The site on this acylphosphatase from Obtectomera posed a mixed chemical problem. Lysines and an arginine lay among exposed aromatic rings and loop backbone, so an antibody Fv had to accommodate charged, nonpolar and hydrogen-bonding groups within one small area. Nothing was measured experimentally; all structures and binding effects were computational predictions.

Target sequence: MMAVNKVNSVTADFEVFGKVQGVFFRKFTQKKALELGLKGWVMNTAQGTVIGQLQGPSTAVDDMKLWLQKVGSPKSKIEKAAFRNEGNIKCCAFRTFEIRK

Starting Fv: VH: QVQLQQSGPRLVRPSQTLSLTCAISGDSVSTLFVLWSWIRQSPSRGLEWLGRTMYFGFWDNDYAVSVKSRITVNPDTSRNQFTLQLNSVTPEDTALYYCARESLIVIPGNDEDYLYWGQGTLVTVSS VL: QSALTQPASVSGSPGQSITISCTGTSSDGGIYDDFNWYQQHPDKAPKVLLYENSKRASGVSSRFSGSKSGNTASLTISGLQAEDQADYHCSSEDDFDLLVFGGGTKLTVL

Here is the predicted structure of the unmutated complex.
């Protein structure tokens, strides 16, 4: 019998493709991540995509991944979201969820 | 149909707080995806966006880096208005101040979804 | 200094076409994608003229047209008329989706 007192945190890197720059995508990403209690960051790339890292409880990361794939900001048109470098972590490397330049 | 009516003092002494109000009719300050901004204009600086408040299902604010340490923009849902507070003013803050409305989602033919300006309030900062 | 650069003034004769440019500075590294244009007559608030680079606001004459190439937007006024004499401002959003304005252009109709 297993007794688990502690929620394991997970990490995932993401990249979102489509019409995702100039549509408040990063602001909505930050707000959604904060609602879910996630840590990490988000930024625009020179290639026209949005990238970042998600860290937190596995259920919250799964919810955020779905949001990045299916929802996004109101004016965004998401073609796809790719996730990489996924794994378990003991603690988050970030204090909050921030927008980077 | 939307109307923005500005009010507030026209003379403020250096080091004091500049406070302006923008009353809204024909819309609600809490209308989803609408952004409520303060913008100022001076001969030396031209048009300068200062900050905004907005409701996206949650309230949020953005402020220009140049004033971020001194500015607050607040909605007031009970009076259907939003306010500017700019602390520690200097003569460099003398300007014509505008409130403005814009929408994240612009419907063609709906001019109020573009940056739609109030009448302006000239504020002089001098001793 | 403004992140969007406009010429300080432009002039033209009635009937001519003029173009006002608005260029994002490369030093901020930003991608300026959607530009708006505003017309401002003396002692009046600015009023939207074009949005999303080229779409005209209600009641704006087809003499006003806009385009964008890279980080540069252009406003073209054809068939210039005396009432076109005004200040013209451009705006866009920076990398954090914050609104930025150009320095403004005074159009004189000679």
């Amino acid at each position: 019998m297993m007794a688990v007192n502690k929620v394991n945190s997970v990490t995932a890197d993401f990249e979102v493709f489509g019409k995702v720059q100039g549509v408040f995508f990063r602001k909505f990403t930050q707000k959604k991540a904060l609602e879910l209690g996630l840590k990490g960051w988000v930024m625009n790339t020179a290639q026209g995509t949005v990238i970042g890292q998600l860290q937190g409880p596995s259920t919250a990361v799964d919810d955020m991944k779905l949001w990045l794939q299916k929802v996004g900001s109101p004016k965004s048109k998401i073609e796809k979201a790719a996730f990489r470098n996924e794994g378990n972590i003991k603690c988050c490397a970030f204090r909050t969820f921030e927008i980077r330049k | 149909q939307v109307q923005l009516q500005q009010s507030g003092p026209r003379l403020v002494r250096p080091s004091q707080t500049l406070s302006l109000t923008c009353a809204i009719s024909g819309d609600s300050v809490s209308t989803l995806f609408v952004l409520w901004s303060w913008i100022r204009q001076s001969p030396s600086r031209g048009l300068e966006w200062l900050g905004r408040t907005m409701y996206f299902g949650f309230w949020d604010n953005d402020y220009a880096v140049s004033v971020k340490s001194r500015i607050t923009v607040n909605p007031d849902t009970s009076r259907n208005q939003f306010t500017l507070q700019l602390n520690s003013v200097t003569p460099e803050d003398t300007a014509l101040y505008y409130c403005a409305r814009e929408s994240l989602i612009v419907i063609p033919g709906n001019d109020e979804d573009y940056l739609y300006w109030g009448q302006g309030t000239l504020v002089t900062v001098s001793s | 200094q403004s992140a969007l650069t406009q010429p300080a003034s432009v002039s033209g004769s009635p009937g001519q076409s003029i173009t006002i440019s608005c260029t994002g500075t490369s030093s901020d590294g930003g991608i300026y994608d959607d530009f708006n244009w505003y017309q401002q007559h003396p002692d009046k608030a600015p009023k939207v003229l074009l949005y999303e680079n080229s779409k005209r606001a209600s009641g704006v004459s087809s003499r006003f047209s806009g385009s964008k190439s890279g980080n540069t937007a252009s406003l073209t006024i054809s068939g210039l008329q005396a009432e076109d004499q005004a200040d013209y401002h451009c705006s866009s959003e920076d990398d954090f989706d914050l609104l930025v304005f150009g320095g403004g252009t005074k159009l004189t109709v000679l």

Binder residues carry the prefix H: (heavy chain) or L: (light chain), target residues carry none, and numbering is sequential along each chain. In the starting model, CDR-H2 lay against F24 and the helix bearing K27, F28 and K31, CDR-H3 reached F24 and K75, and CDR-L3 met R26 and the target's C-terminal end. Each round tested one substitution in the template, the best design up to that point.

In round 1, binding with H:L104->F was predicted to hold. The CDR-H3 leucine had rested against F24 and K75, and phenylalanine kept both contacts while also reaching V23. The extra nonpolar contact brought no clear benefit, suggesting that leucine already covered this patch adequately. The template was unchanged.

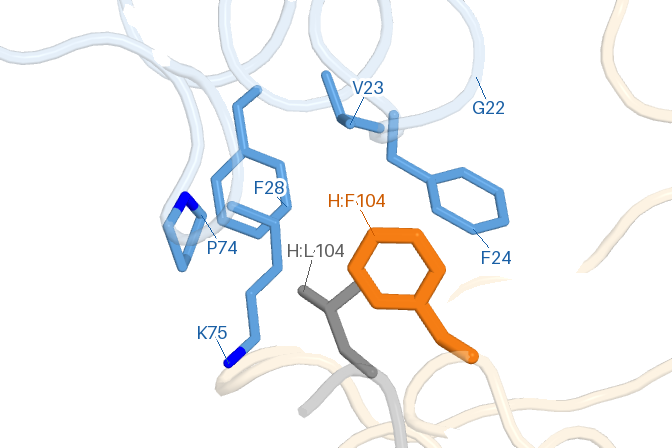
H:L104->F is shown near V23, F24 and K75, with the old side chain gray, the new one orange and target residues blue. The close-ups each come from a single predicted structure, whose polar contacts are dashed; the description keeps to bonds found in a majority of the models.

Round 2 introduced L:D97->I, and the binder was now expected to bind the target less readily. This CDR-L3 aspartate had touched F24 and formed a salt bridge with R26. The variant could not be placed reliably, so its contacts were unknown, but isoleucine cannot pair with a charge, which probably contributed. Aspartate was retained.

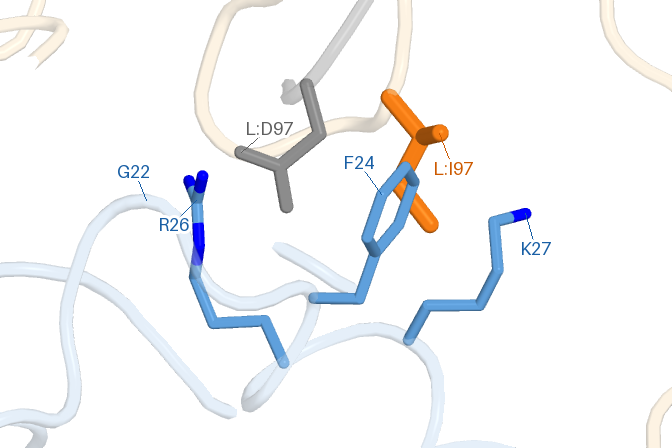
L:D97->I is laid onto the earlier design's pose, beside G22, F24, R26 and K27.

With H:N61->S in place in round 3, modelled binding was about the same as for the template. The CDR-H2 asparagine had only grazed K27, and the shorter serine made no persistent contact. There was apparently little to lose here, and the substitution was not adopted.

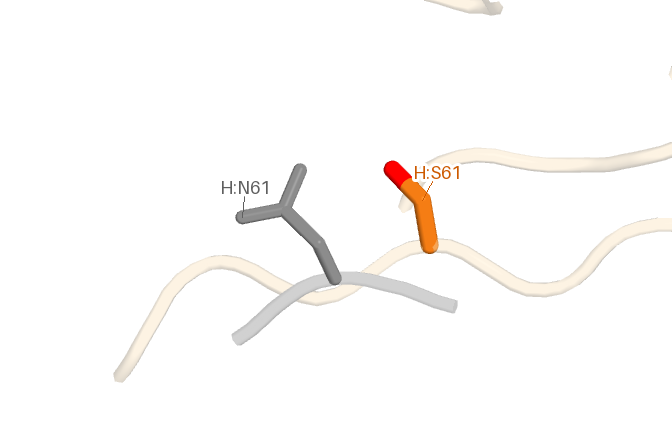
H:N61->S is shown with no target residue close enough to be drawn.

In the presence of L:D95->S, in round 4, predicted binding appeared greatly enhanced. The CDR-L3 aspartate had touched K101 and made a backbone hydrogen bond to R26. With serine the pose shifted: the residue lay against Q21, and its backbone formed hydrogen bonds with N44 and the backbone of G22. Elsewhere, H:F33 moved from P74 to K31, H:I105 reached P74, and H:F56 gained a backbone hydrogen bond to K31, while L:F96 left I99 and R100. The small, neutral side chain may have let CDR-L3 settle against the target loop, although the gain could not be assigned to any one contact. This variant became the template.

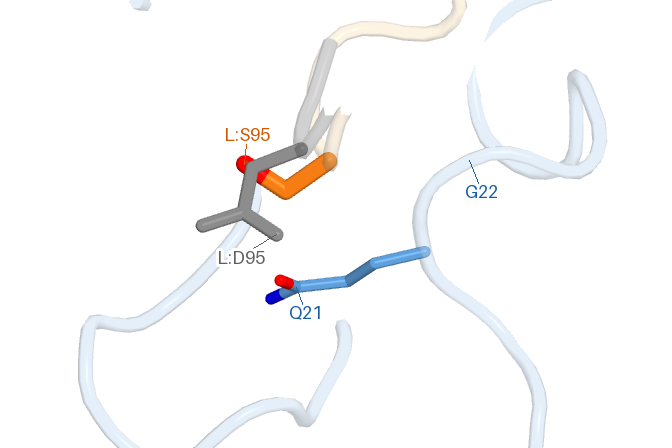
L:D95->S is shown beside Q21 and G22, with the old binder laid onto the new pose.

Round 5 tested H:I105->L, which left computed affinity essentially as it was. Both isomers contacted P74 from CDR-H3, so the proline ring seemed indifferent to where the aliphatic side chain branched. The template kept isoleucine.

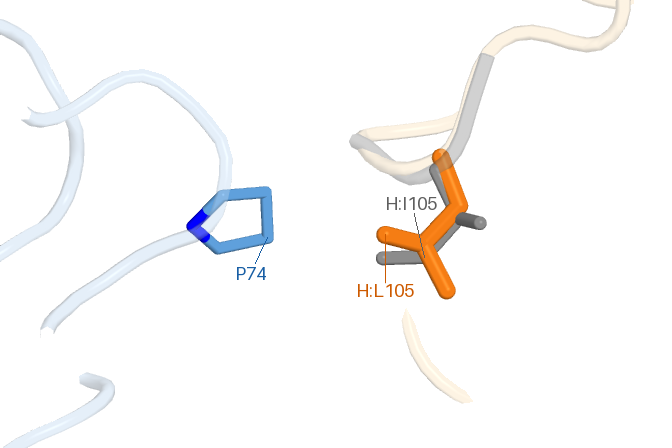
H:I105->L is shown next to P74.

Binding with H:L35->G, in round 6, held in the prediction. Removing this CDR-H1 side chain removed its contact with F24. H:M54 also left K27, and the positive H:R52 came close to that lysine, while H:D60 settled against K27 and L:D34 formed a salt bridge with K19. These changes may have balanced, or the leucine contact may have mattered little. Glycine was not carried forward.

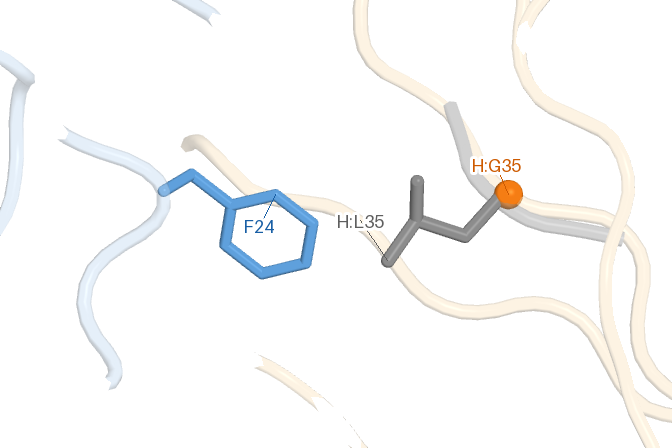
H:L35->G is shown next to F24.

Round 7 introduced H:G57->F, and the binder was predicted to bind far less readily. The CDR-H2 glycine had scarcely reached K31; phenylalanine lay against it, but the backbone hydrogen bond from H:F56 to K31 was lost. A bulky ring may have disturbed the fit of the loop against the helix while offering little in return. The template kept glycine.

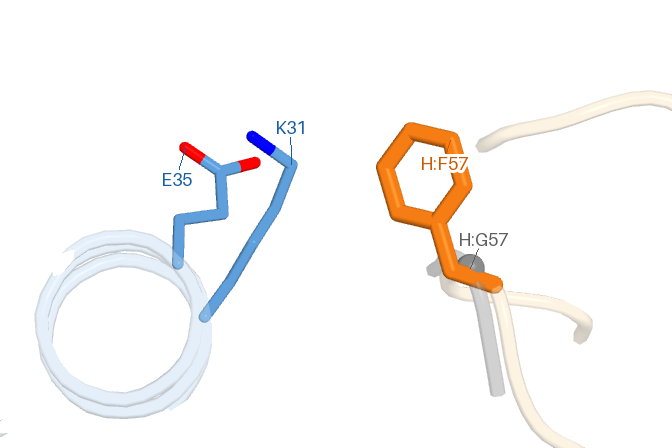
H:G57->F is shown with K31 and E35.

With H:G57->D in place in round 8, computed binding was about level with the template. Aspartate turned the marginal K31 contact into a salt bridge but sat near the like charge of E35, and H:F58 gained contact with Q30. The H:F56 hydrogen bond disappeared again, so neither its loss nor the loss of glycine alone accounted for round 7. Here the salt bridge plausibly offset the costs. The template stayed as it was.

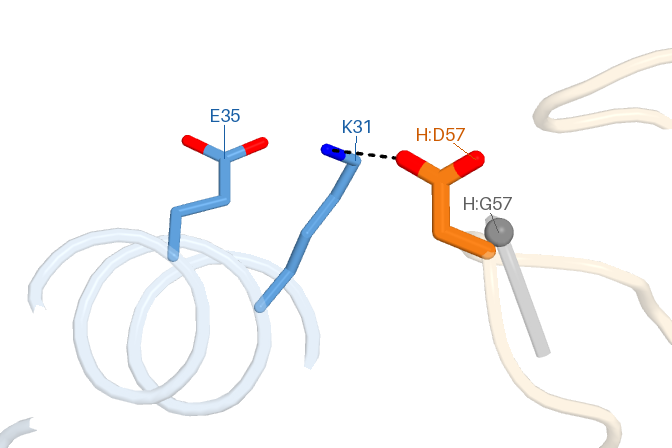
H:G57->D is shown with K31 and E35.

In the presence of L:D33->V, in round 9, modelled binding appeared diminished. The CDR-L1 aspartate had touched K19, and valine kept that contact and added V23, so the contacts alone did not explain the decline. A negative charge near the lysine may have helped even without a salt bridge. Aspartate was kept.

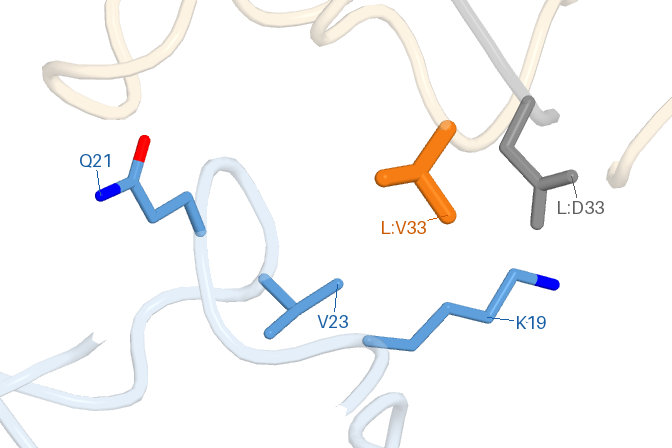
L:D33->V is shown among K19, Q21 and V23.

Round 10 tested L:D97->Y, which sharply weakened predicted affinity. In the template's shifted pose, the aspartate formed hydrogen bonds to the backbone of G22, V23 and F24, lay against G22 and F24, and paired with R26. Backbone amides beside an arginine make a classic anion-binding site, which a large neutral ring would be unlikely to satisfy. No dependable pose was obtained for the variant, and it was set aside.

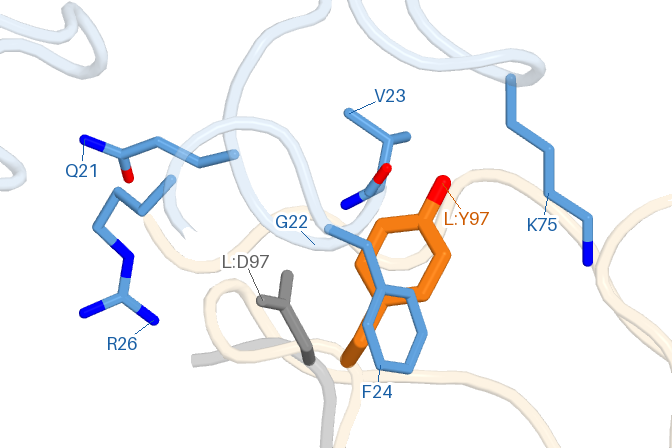
L:D97->Y is laid onto the earlier design's pose, near G22, V23, F24 and R26.

In round 11, binding with H:R52->M was computed to worsen. Arginine and methionine both contacted F24 from CDR-H2, leaving the difference unexplained by contacts. The flat, charged guanidinium group may have suited the aromatic ring better, or helped organize nearby acidic residues of the binder. Arginine remained.

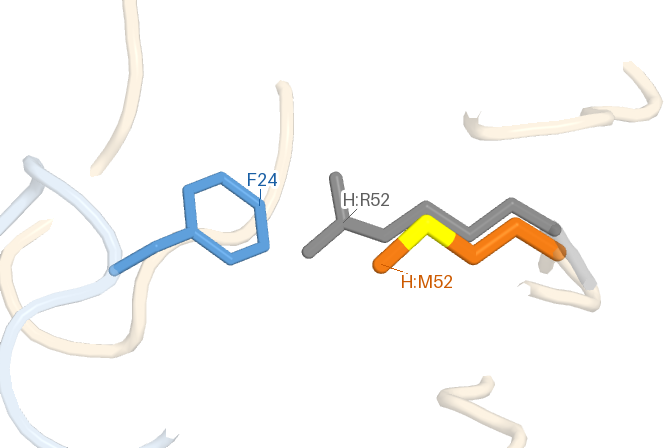
H:R52->M is shown beside F24.

Round 12 introduced L:D97->L, and the binder was expected to engage the target much less readily. Leucine resembles aspartate in shape, but its side chain can neither hydrogen bond to the G22 to F24 backbone nor pair with R26. Its pose was uncertain, like those of the isoleucine and tyrosine variants. Together they pointed to loss of the carboxylate, more than bulk, as the likely cause. The template was unchanged.

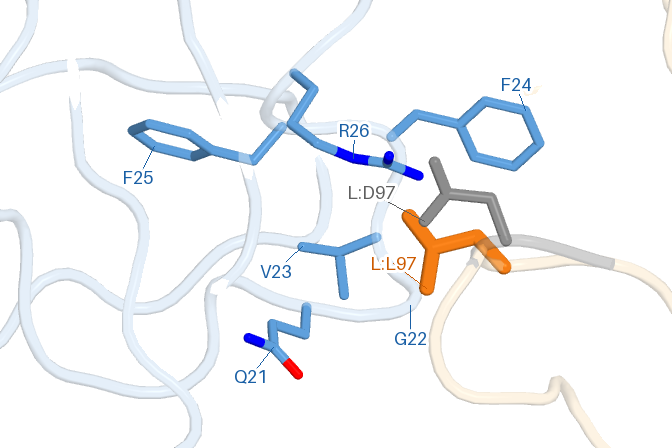
L:D97->L is laid onto the earlier design's pose, alongside Q21 through R26.

With H:F56->M in place in round 13, predicted binding was stronger than for the template. Methionine preserved this CDR-H2 position's contacts with K27, F28 and K31, including the backbone hydrogen bond to K31. Elsewhere, H:M54 moved from K27 to F24, H:D60 settled against K27, and L:D34 paired with K19. The latter two changes had also occurred in round 6 without a net gain. A flexible side chain may have fitted the helix better than a rigid ring, and this variant became the template.

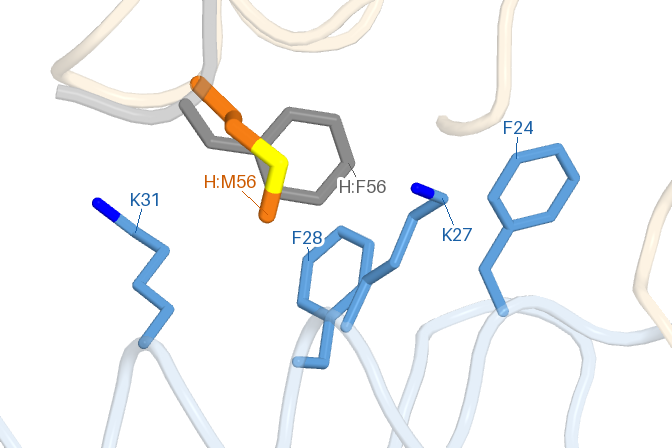
H:F56->M is shown with F24, K27, F28 and K31.

In the presence of L:F96->D, in round 14, computed binding appeared enhanced. Having left I99 and R100 in round 4, this CDR-L3 phenylalanine only brushed R26 and N44. Aspartate formed a salt bridge with R26, and L:S95 gained a backbone hydrogen bond to the same arginine. An underused ring had apparently been exchanged for a second charge partner for R26, alongside L:D97. The substitution was carried into the template.

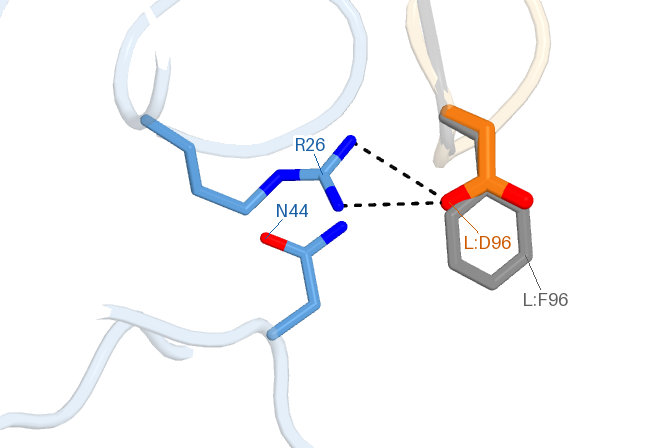
L:F96->D is shown with R26 and N44.

Round 15 tested H:L35->T, which left predicted affinity about where it stood. Threonine, like glycine earlier, gave up the leucine's contact with F24. Two neutral outcomes suggested that this contact was dispensable, perhaps because other binder residues already surrounded the ring. Leucine stayed.

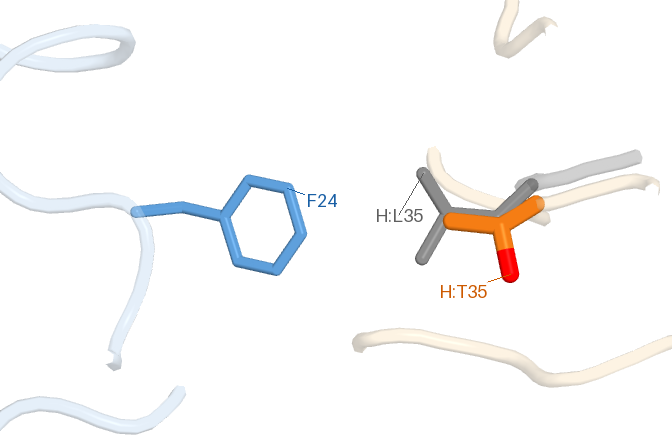
H:L35->T is shown next to F24.

In round 16, binding with H:G57->D, now in the updated template, was again predicted to hold. Where glycine had hardly met K31, aspartate lay against it and formed a salt bridge, but it also approached E35, and H:M56 lost its backbone hydrogen bond to K31. The trade seen in round 8 seemed to recur, and glycine was retained.

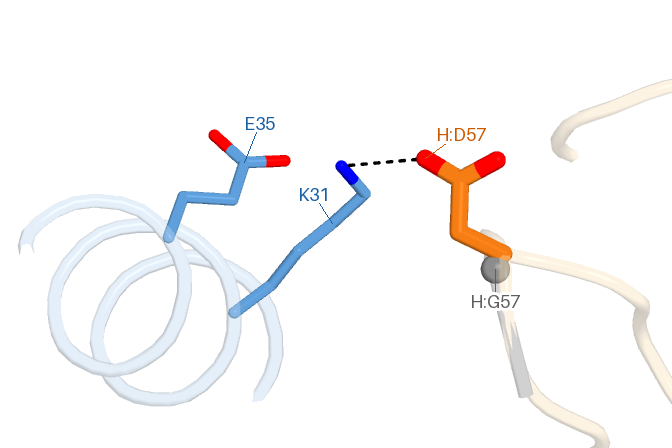
H:G57->D is shown beside K31 and E35.

The best design overall combined L:D95->S, H:F56->M and L:F96->D. It was predicted to bind far better than the starting Fv, and its interface was modelled with confidence.

Final Fv: VH: QVQLQQSGPRLVRPSQTLSLTCAISGDSVSTLFVLWSWIRQSPSRGLEWLGRTMYMGFWDNDYAVSVKSRITVNPDTSRNQFTLQLNSVTPEDTALYYCARESLIVIPGNDEDYLYWGQGTLVTVSS VL: QSALTQPASVSGSPGQSITISCTGTSSDGGIYDDFNWYQQHPDKAPKVLLYENSKRASGVSSRFSGSKSGNTASLTISGLQAEDQADYHCSSEDSDDLLVFGGGTKLTVL

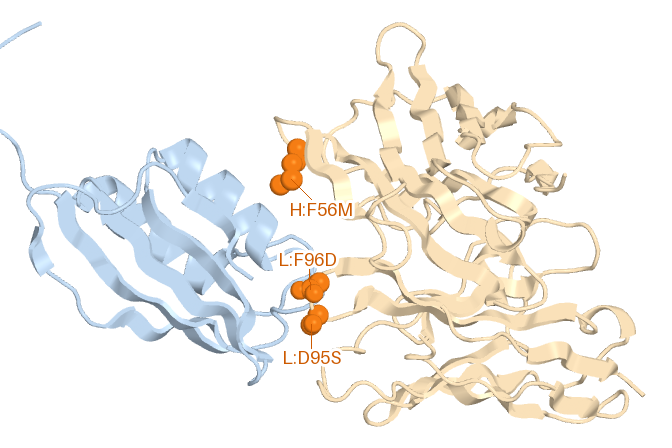
The whole final complex is shown with the target pale blue, the binder pale orange and the side chains that differ from the start as orange spheres.

Above all, the predictions favored a compact, acidic CDR-L3: aspartate at L:97 for the G22 to F24 backbone and R26, a second aspartate at L:96 for R26, and a small neutral serine at L:95. Acidic L:D33 and L:D34 faced K19, while H:D60 and H:D62 paired with K27, although of these only L:D33 was varied. Negative charge seemed to help only where well placed, since aspartate was inferior to serine at L:95 and no better than glycine at H:57.

In the heavy chain, the predictions preferred arginine at H:52 against F24 and flexible methionine at H:56 against the helix. They accepted either nonpolar residue tried at H:104 and H:105, and were insensitive to the changes at H:35 and H:61. They disfavored a bulky ring at H:57 and hydrophobic replacements for L:D97, L:D33 or H:R52.